The target is the epsilon chain of ATP synthase from Eubacteriales, a small subunit of the enzyme's central stalk.

Target sequence: MAELFTLRVVTPERVFCDEPVKMAELVTTEGQIGIYAGHVPTAAVVSPGILKIHWQDKVREASLMAGFIQILPETVTILAEAAEWPEEIKKQSSSAGGGYSR

Starting binder, a 92-residue helical miniprotein: NKKEKLKEKYKKMIRAFYQFFFEMLKDIFDDDELEEAYAEFEEILDKKVDKLLNQGKLGERLSLSQAFRIFIEAIKENKSFKEKLKKSRKKQ

Here is the predicted structure of the unmutated complex.
Amino acid sequence: MAELFTLRVVTPERVFCDEPVKMAELVTTEGQIGIYAGHVPTAAVVSPGILKIHWQDKVREASLMAGFIQILPETVTILAEAAEWPEEIKKQSSSAGGGYSR
Amino acid sequence: NKKEKLKEKYKKMIRAFYQFFFEMLKDIFDDDELEEAYAEFEEILDKKVDKLLNQGKLGERLSLSQAFRIFIEAIKENKSFKEKLKKSRKKQ
């Protein structure tokens, strides 16, 4: 059974994620990092990129804009300008992005 | 004084992001470090909002995304905060 930590991703518009997860990967100004439970306390500046989230049974990717991350042993909090799931982007793209037909 | 009221309204919105950010940092930085960074943030925030209003770059409505962007820019310019991030990494 993998150790979990709470991943909380907050944007000005909403709480994007607030769930126990196994691992998270994201891009910081110092490079891409991976976070597991028990990580030493630290903070970093988030660069725009992909947030990859590993739950116990599934893995999903989200787009994540610039922000800050606080890493604690049992809780990781991201404050970001925006975060979106692929289906949210696809829905927006579909309504505007049926490009070859229009 | 309409301009002054609008300036304080925008600063209040942007300052709310710092309040949440401050709570995040309390487990990493001590009170003196946070107080110093906040004082510098307030100075930078005041100047950035004033400049943008004088240039006509802020409209009557400030979106949450615009407010967050200004907040991020103010934090990136904050020398006290950048120094404390370096110390945090070394404290590990």
């Amino acid at each position: 059974m993998a150790e979990l930590f709470t991943l909380r991703v907050v944007t000005p518009e909403r709480v994007f994620c607030d769930e126990p997860v196994k691992m998270a990967e994201l891009v910081t100004t110092e490079g891409q990092i991976g976070i597991y439970a028990g990580h030493v306390p630290t903070a970093a500046v988030v660069s725009p990129g992909i947030l990859k989230i590993h739950w116990q049974d599934k893995v999903r990717e989200a787009s994540l804009m610039a922000g800050f991350i606080q890493i604690l042993p049992e809780t990781v909090t991201i404050l970001a300008e925006a975060a979106e799931w692929p289906e949210e982007i696809k829905k927006q793209s579909s309504s505007a992005g049926g490009g070859y037909s229009r | 004084n309409k301009k002054e009221k609008l300036k304080e309204k925008y600063k209040k919105m942007i300052r709310a992001f710092y309040q949440f950010f401050f709570e995040m940092l309390k487990d990493i930085f001590d009170d003196d470090e946070l107080e110093e960074a906040y004082a510098e943030f307030e100075e930078i925030l005041d100047k950035k909002v004033d400049k943008l209003l004088n240039q006509g770059k802020l409209g009557e409505r400030l979106s949450l995304s615009q407010a967050f962007r200004i907040f991020i820019e103010a934090i990136k310019e904050n020398k006290s905060f950048k120094e404390k991030l370096k110390k945090s990494r070394k404290k590990q």

The target site spans strand residues, including T42, A43, F68, Q70 and L79, and loop residues such as P12 and E81. All structures are computed, and every effect on binding comes from a calculation rather than an experiment. Each variant is built from and compared with the reference, the best design so far. Substitutions always refer to the binder.

## Variant 1: two aromatics

What does F20W+F68H, in helices 1 and 3, do to the starting binder?

Result: Predicted affinity decreases. Neither design can be placed reliably on the target, so contacts offer no explanation.

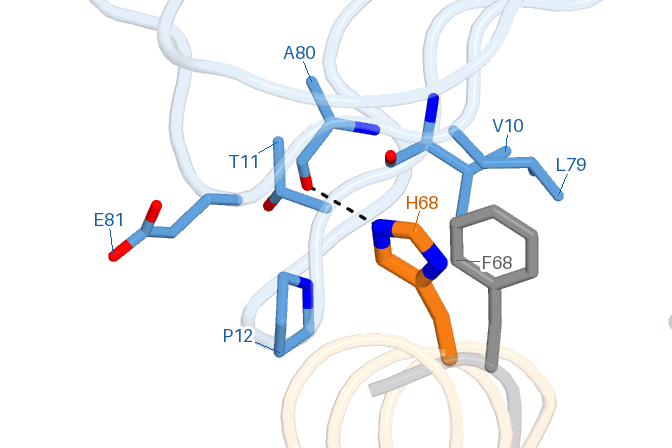
F68H near target P12, L79 and E81, with the old binder overlaid on the new pose (old side chain gray, new orange, target blue). In every panel, a dashed line is a polar contact in that particular model; the description keeps to bonds found in a majority of the models.

## Variant 2: basic side chains

How does I44K+S65R, in helices 2 and 3, fare?

Result: It is expected to be a stronger binder and becomes the reference. The binder now has a credible pose, with its R65 forming a salt bridge to target E81. Binder K44 makes no consistent contact, so the charge pair is the likelier cause, though it is not tested alone.

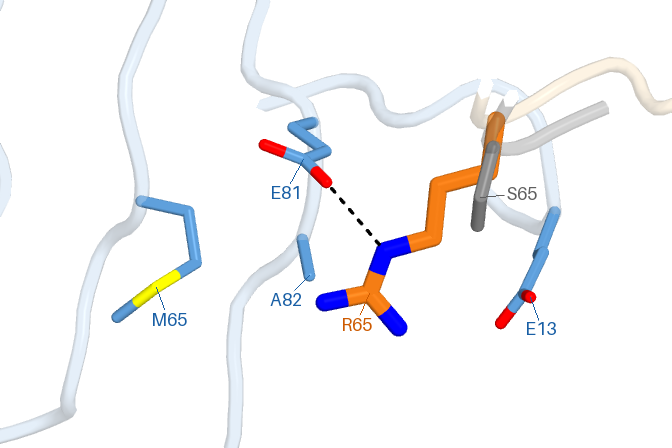
S65R with target E13, M65, E81 and A82.

## Variant 3: polar groups

What follows from F21Q+F68Y, in helices 1 and 3?

Result: Predicted affinity decreases sharply, and the pose becomes uncertain. In the reference, binder F21 lies against target F68, while the binder's own F68 meets target P12, L79, A80 and E81. Polar groups may be costly to bury on these largely nonpolar surfaces.

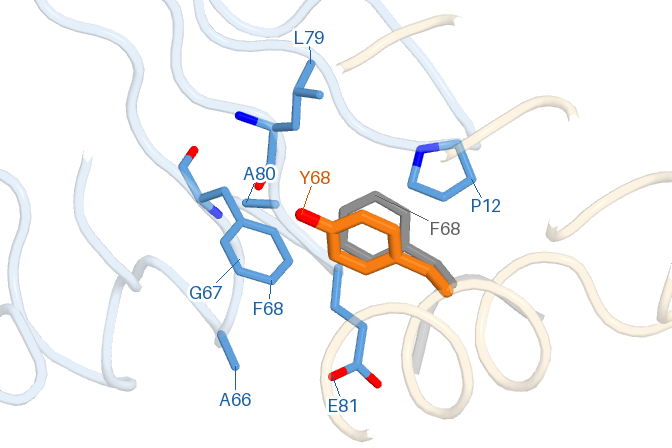
F68Y overlaid on the reference pose, near target P12, L79 and E81.

## Variant 4: position 28

Does I28A, in helix 1, matter?

Result: A weaker binder is expected. Binder I28 covers target P41, T42 and A43. Alanine probably cannot fill that space, although the variant has no dependable pose to confirm this.

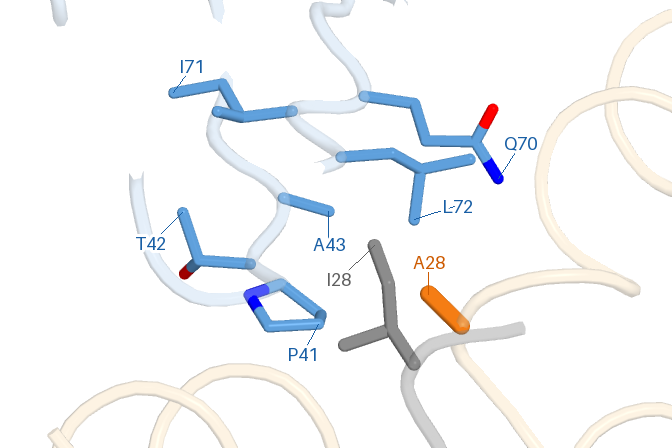
I28A with target P41, T42 and A43.

## Variant 5: position 25

What about L25N, one turn earlier?

Result: Predicted affinity decreases, and the binder's placement is unclear. Binder L25 only grazes target A43 and Q70, so direct contacts explain little. Asparagine may support the helix less well.

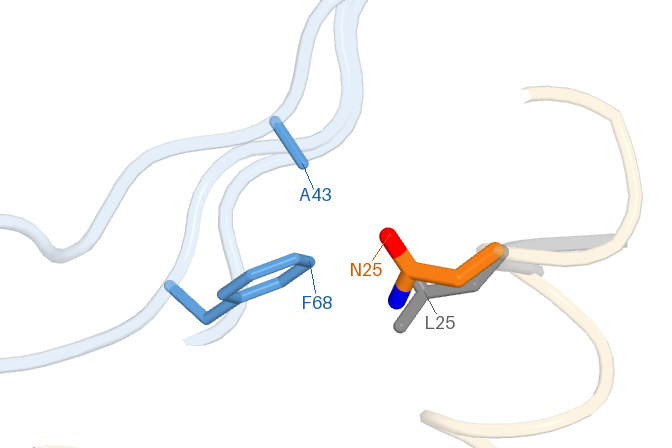
L25N with target A43 and F68.

## Variant 6: helix 1 and the tail

What does D27E+Q92R do?

Result: Predicted affinity is essentially unchanged, and the reference stays. Either acid at binder position 27 rests against target L72. The binder's terminal Q92 touches target V40 and hydrogen-bonds to T42, whereas R92 finds no lasting partner, suggesting that those contacts matter little.

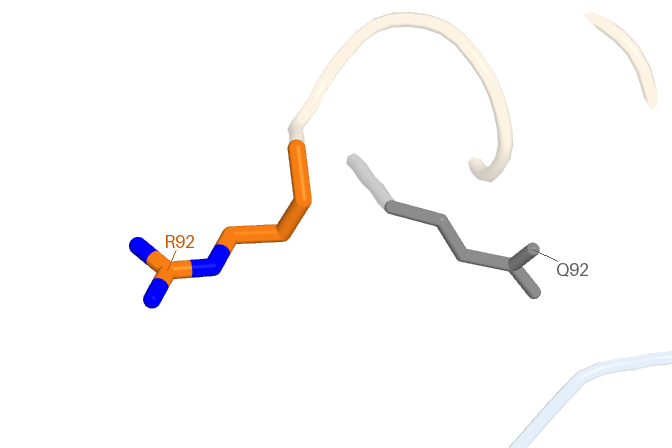
Q92R with the old binder overlaid on the new pose and no target residue close enough to draw.

## Variant 7: two leucines

How does F21L+S88L, in helices 1 and 4, compare?

Result: Predicted affinity increases greatly, and both substitutions carry forward. Binder L21 keeps the contact with target F68. Where binder S88 only brushed target P41, L88 sits against target T42, plausibly burying more surface. Binder F68 also gains target G67, while binder I28 loses target P41. Either substitution, or both, could be responsible.

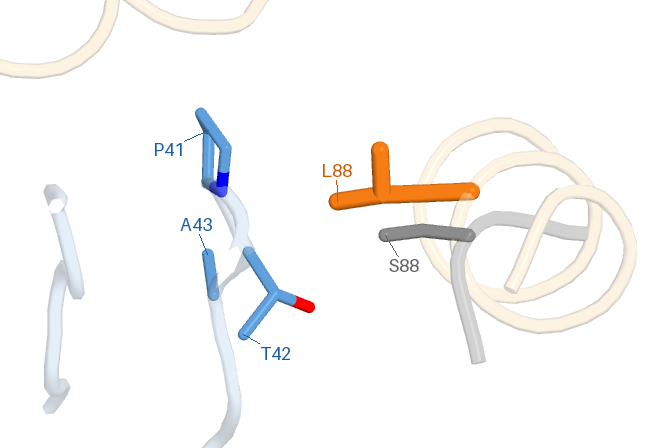
S88L with target P41, T42 and A43.

## Variant 8: moving a charge

What happens with F20K+R65S, in helices 1 and 3?

Result: This is expected to be a weaker binder. Binder K20 still touches target L79, though lysine suits that nonpolar partner less than phenylalanine does. At position 65, a hydrogen bond replaces the salt bridge to target E81. Both changes may contribute.

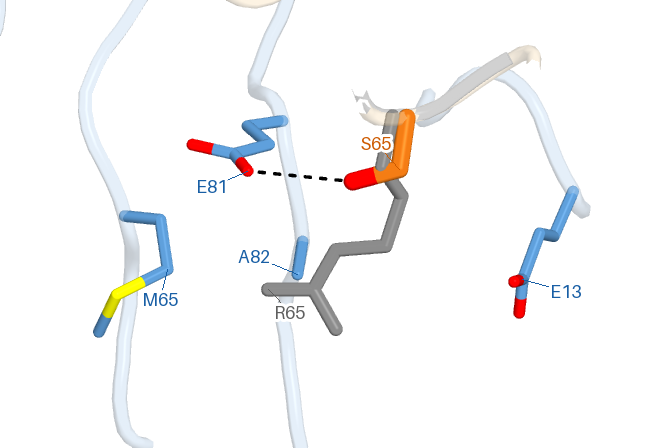
R65S with target E13, M65, E81 and A82.

## Variant 9: positions 27 and 65

Where does D27Y+R65E lead?

Result: Predicted affinity decreases steeply, with no trustworthy pose. Binder E65 would put a negative charge beside target E81, so repulsion is plausible. The bulkier Y27, near target L72, may also interfere.

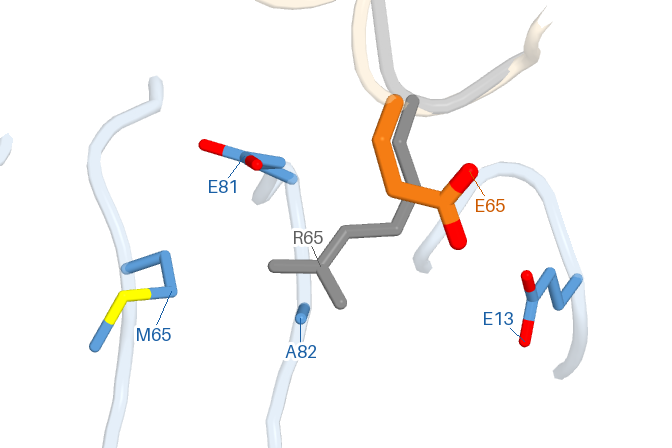
R65E overlaid on the reference pose, near target E13 and E81.

## Variant 10: moving a ring

What is the effect of L21F+F68I?

Result: A much weaker binder is expected. Binder position 21 still meets target F68. Binder I68 keeps target P12 and E81 but loses G67, L79 and A80, suggesting that a branched chain cannot match the ring's reach. Undoing F21L may add to the cost.

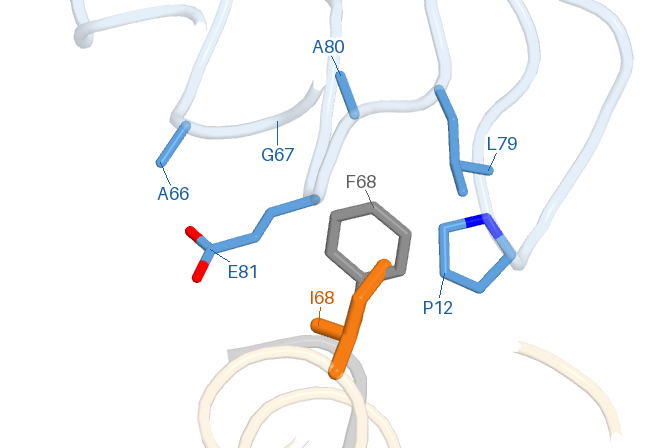
F68I with target P12, G67, L79, A80 and E81.

## Variant 11: positions 68 and 85

How does the binder respond to F68K+L85F, in helices 3 and 4?

Result: There is a large decrease in predicted affinity, and no reliable placement. Lysine replaces the ring lying between target P12 and L79, while phenylalanine may crowd the spot where binder L85 meets target A43.

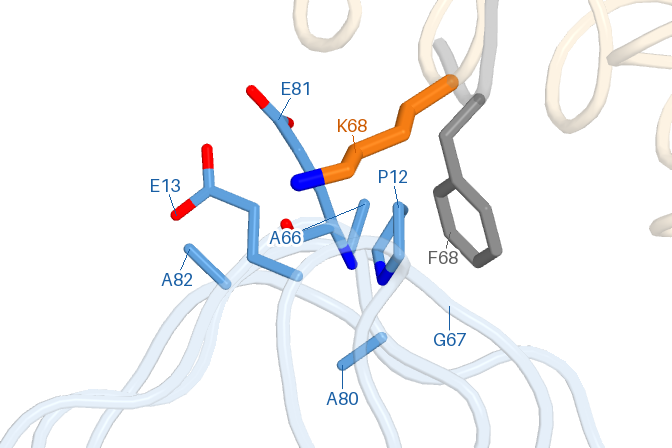
F68K overlaid on the reference pose, near target P12, G67 and E81.

## Variant 12: position 69

What does R69N, in helix 3, do alone?

Result: Predicted affinity decreases greatly. Binder R69 forms a salt bridge with target E81, which the short, neutral asparagine scarcely reaches. Binder R65 apparently cannot compensate.

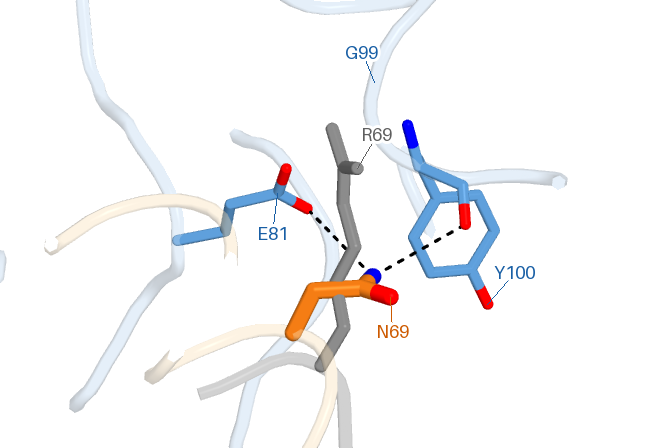
R69N with target E81, G99 and Y100.

## Variant 13: position 75

And I75M, further along helix 3?

Result: Predicted affinity increases, making this the reference. Binder I75 has no persistent target contact, but M75 reaches target F68, probably because its longer, flexible chain fits against the ring. Binder F20, M24 and F71 also gain contacts with target V10, I69 and F68 respectively, while binder L25 loses target F68.

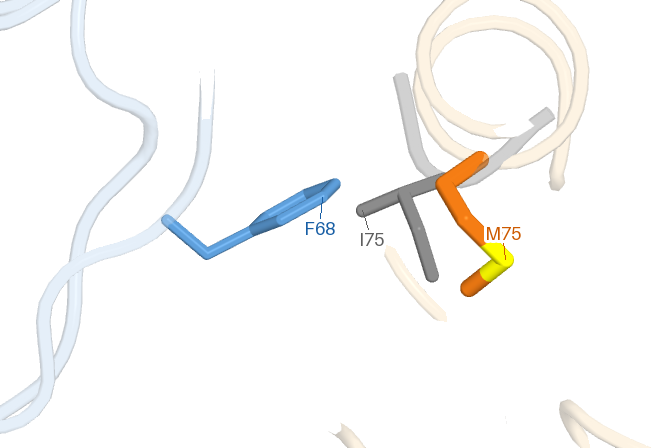
I75M with target F68.

## Variant 14: positions 24 and 81

What comes of M24R+F81M, in helices 1 and 4?

Result: The variant is expected to be a far weaker binder. Binder R24 keeps the backbone hydrogen bond to target Q70 and adds hydrogen bonds to Q70 and T77, but gives up methionine's packing against target F68 and I69. Binder M81 also loses target F68. The polar gains seem unable to repay the lost nonpolar contact.

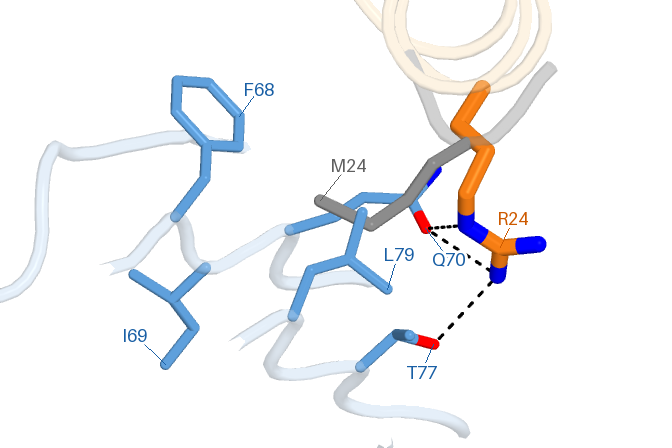
M24R with target F68, I69, Q70 and T77.

## Variant 15: positions 27 and 85

Which way does D27N+L85W move the prediction?

Result: Predicted affinity decreases sharply, and the pose is unresolved. Tryptophan may be too large beside target A43, as phenylalanine may have been, but an effect of N27 near target L72 cannot be excluded.

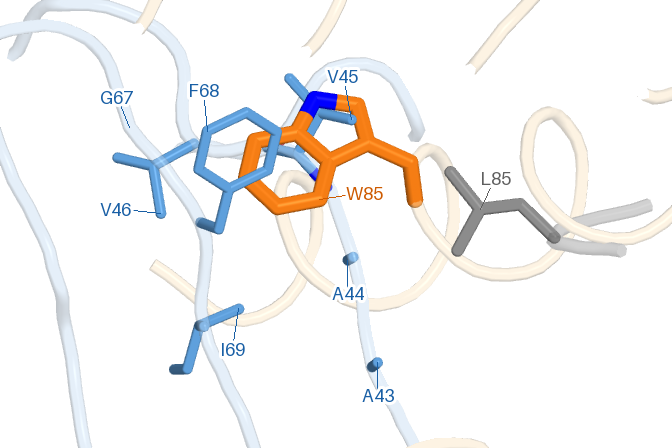
L85W overlaid on the reference pose, near target A43, V45 and F68.

## Variant 16: bulk along helix 1

How does F17L+L21W perform?

Result: A much weaker binder is predicted. Binder W21 extends beyond target F68 to I69, Q70 and L79, yet binder M24 loses target F68 and I69, perhaps displaced by the ring. Binder L17 also lacks F17's contact with target P12. One residue's extra contacts need not benefit the whole interface.

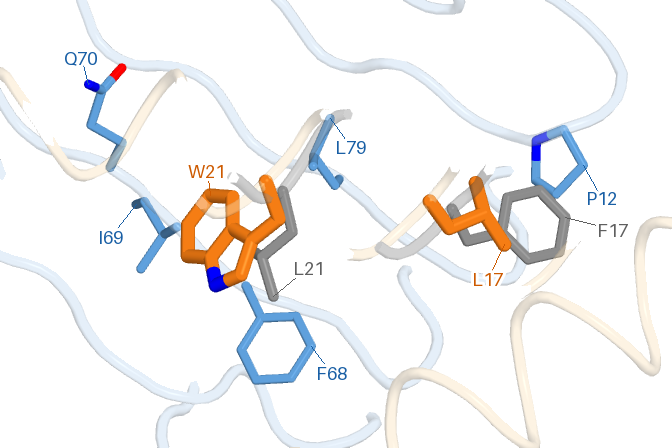
F17L+L21W with target P12, F68, I69, Q70 and L79.

## Variant 17: neighbors in helix 3

What does F68H+I72M bring?

Result: Predicted affinity decreases greatly. Binder M72 keeps target A66 and adds G67 and F68, but binder H68 loses target G67 and L79. The smaller, more polar ring is the likelier cause, though it is not isolated.

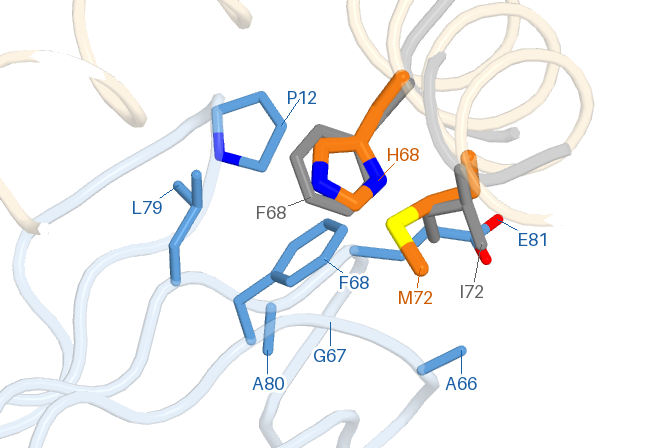
F68H+I72M with target P12, A66, G67, F68 and L79.

## What the target wants

The best design carries F21L+I44K+S65R+I75M+S88L. It has a confidently modelled interface and is expected to be a far stronger binder than the start.

Final sequence: NKKEKLKEKYKKMIRAFYQFLFEMLKDIFDDDELEEAYAEFEEKLDKKVDKLLNQGKLGERLSLRQAFRIFIEAMKENKSFKEKLKKLRKKQ

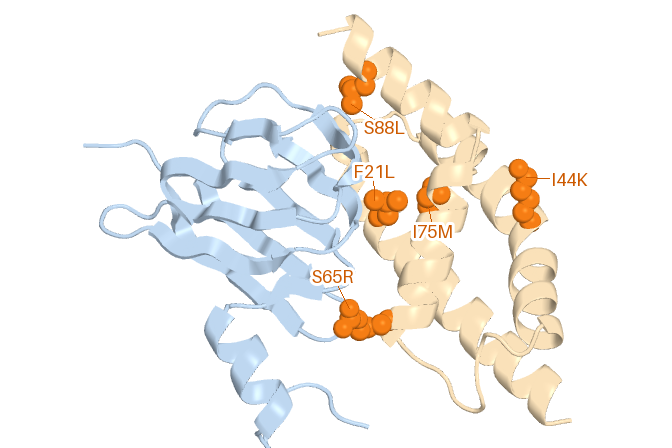
The final complex, with the target pale blue, the binder pale orange and side chains that differ from the start as orange spheres.

The predictions favor nonpolar cover for target F68, supplied by binder L21, M24, F71, M75 and F81, with methionine's advantage at 75 shown by a single substitution. They also favor arginines at binder positions 65 and 69 facing target E81, with the clearest evidence for R69.

Binder F17, F20 and F68 lay aromatic rings across the patch formed by target V10, P12 and L79. Every variant replacing binder F68 has lower predicted affinity, although each includes a second substitution. Along target P41 to A43, the favored side chains are aliphatic: binder I28, L85 and L88.

The predictions argue against alanine at binder position 28 and asparagine at 25 or 69. More tentatively, since the evidence comes from paired substitutions, they disfavor an acid at 65, charges at 20, 24 or 68, tryptophan at 21 and large rings at 85.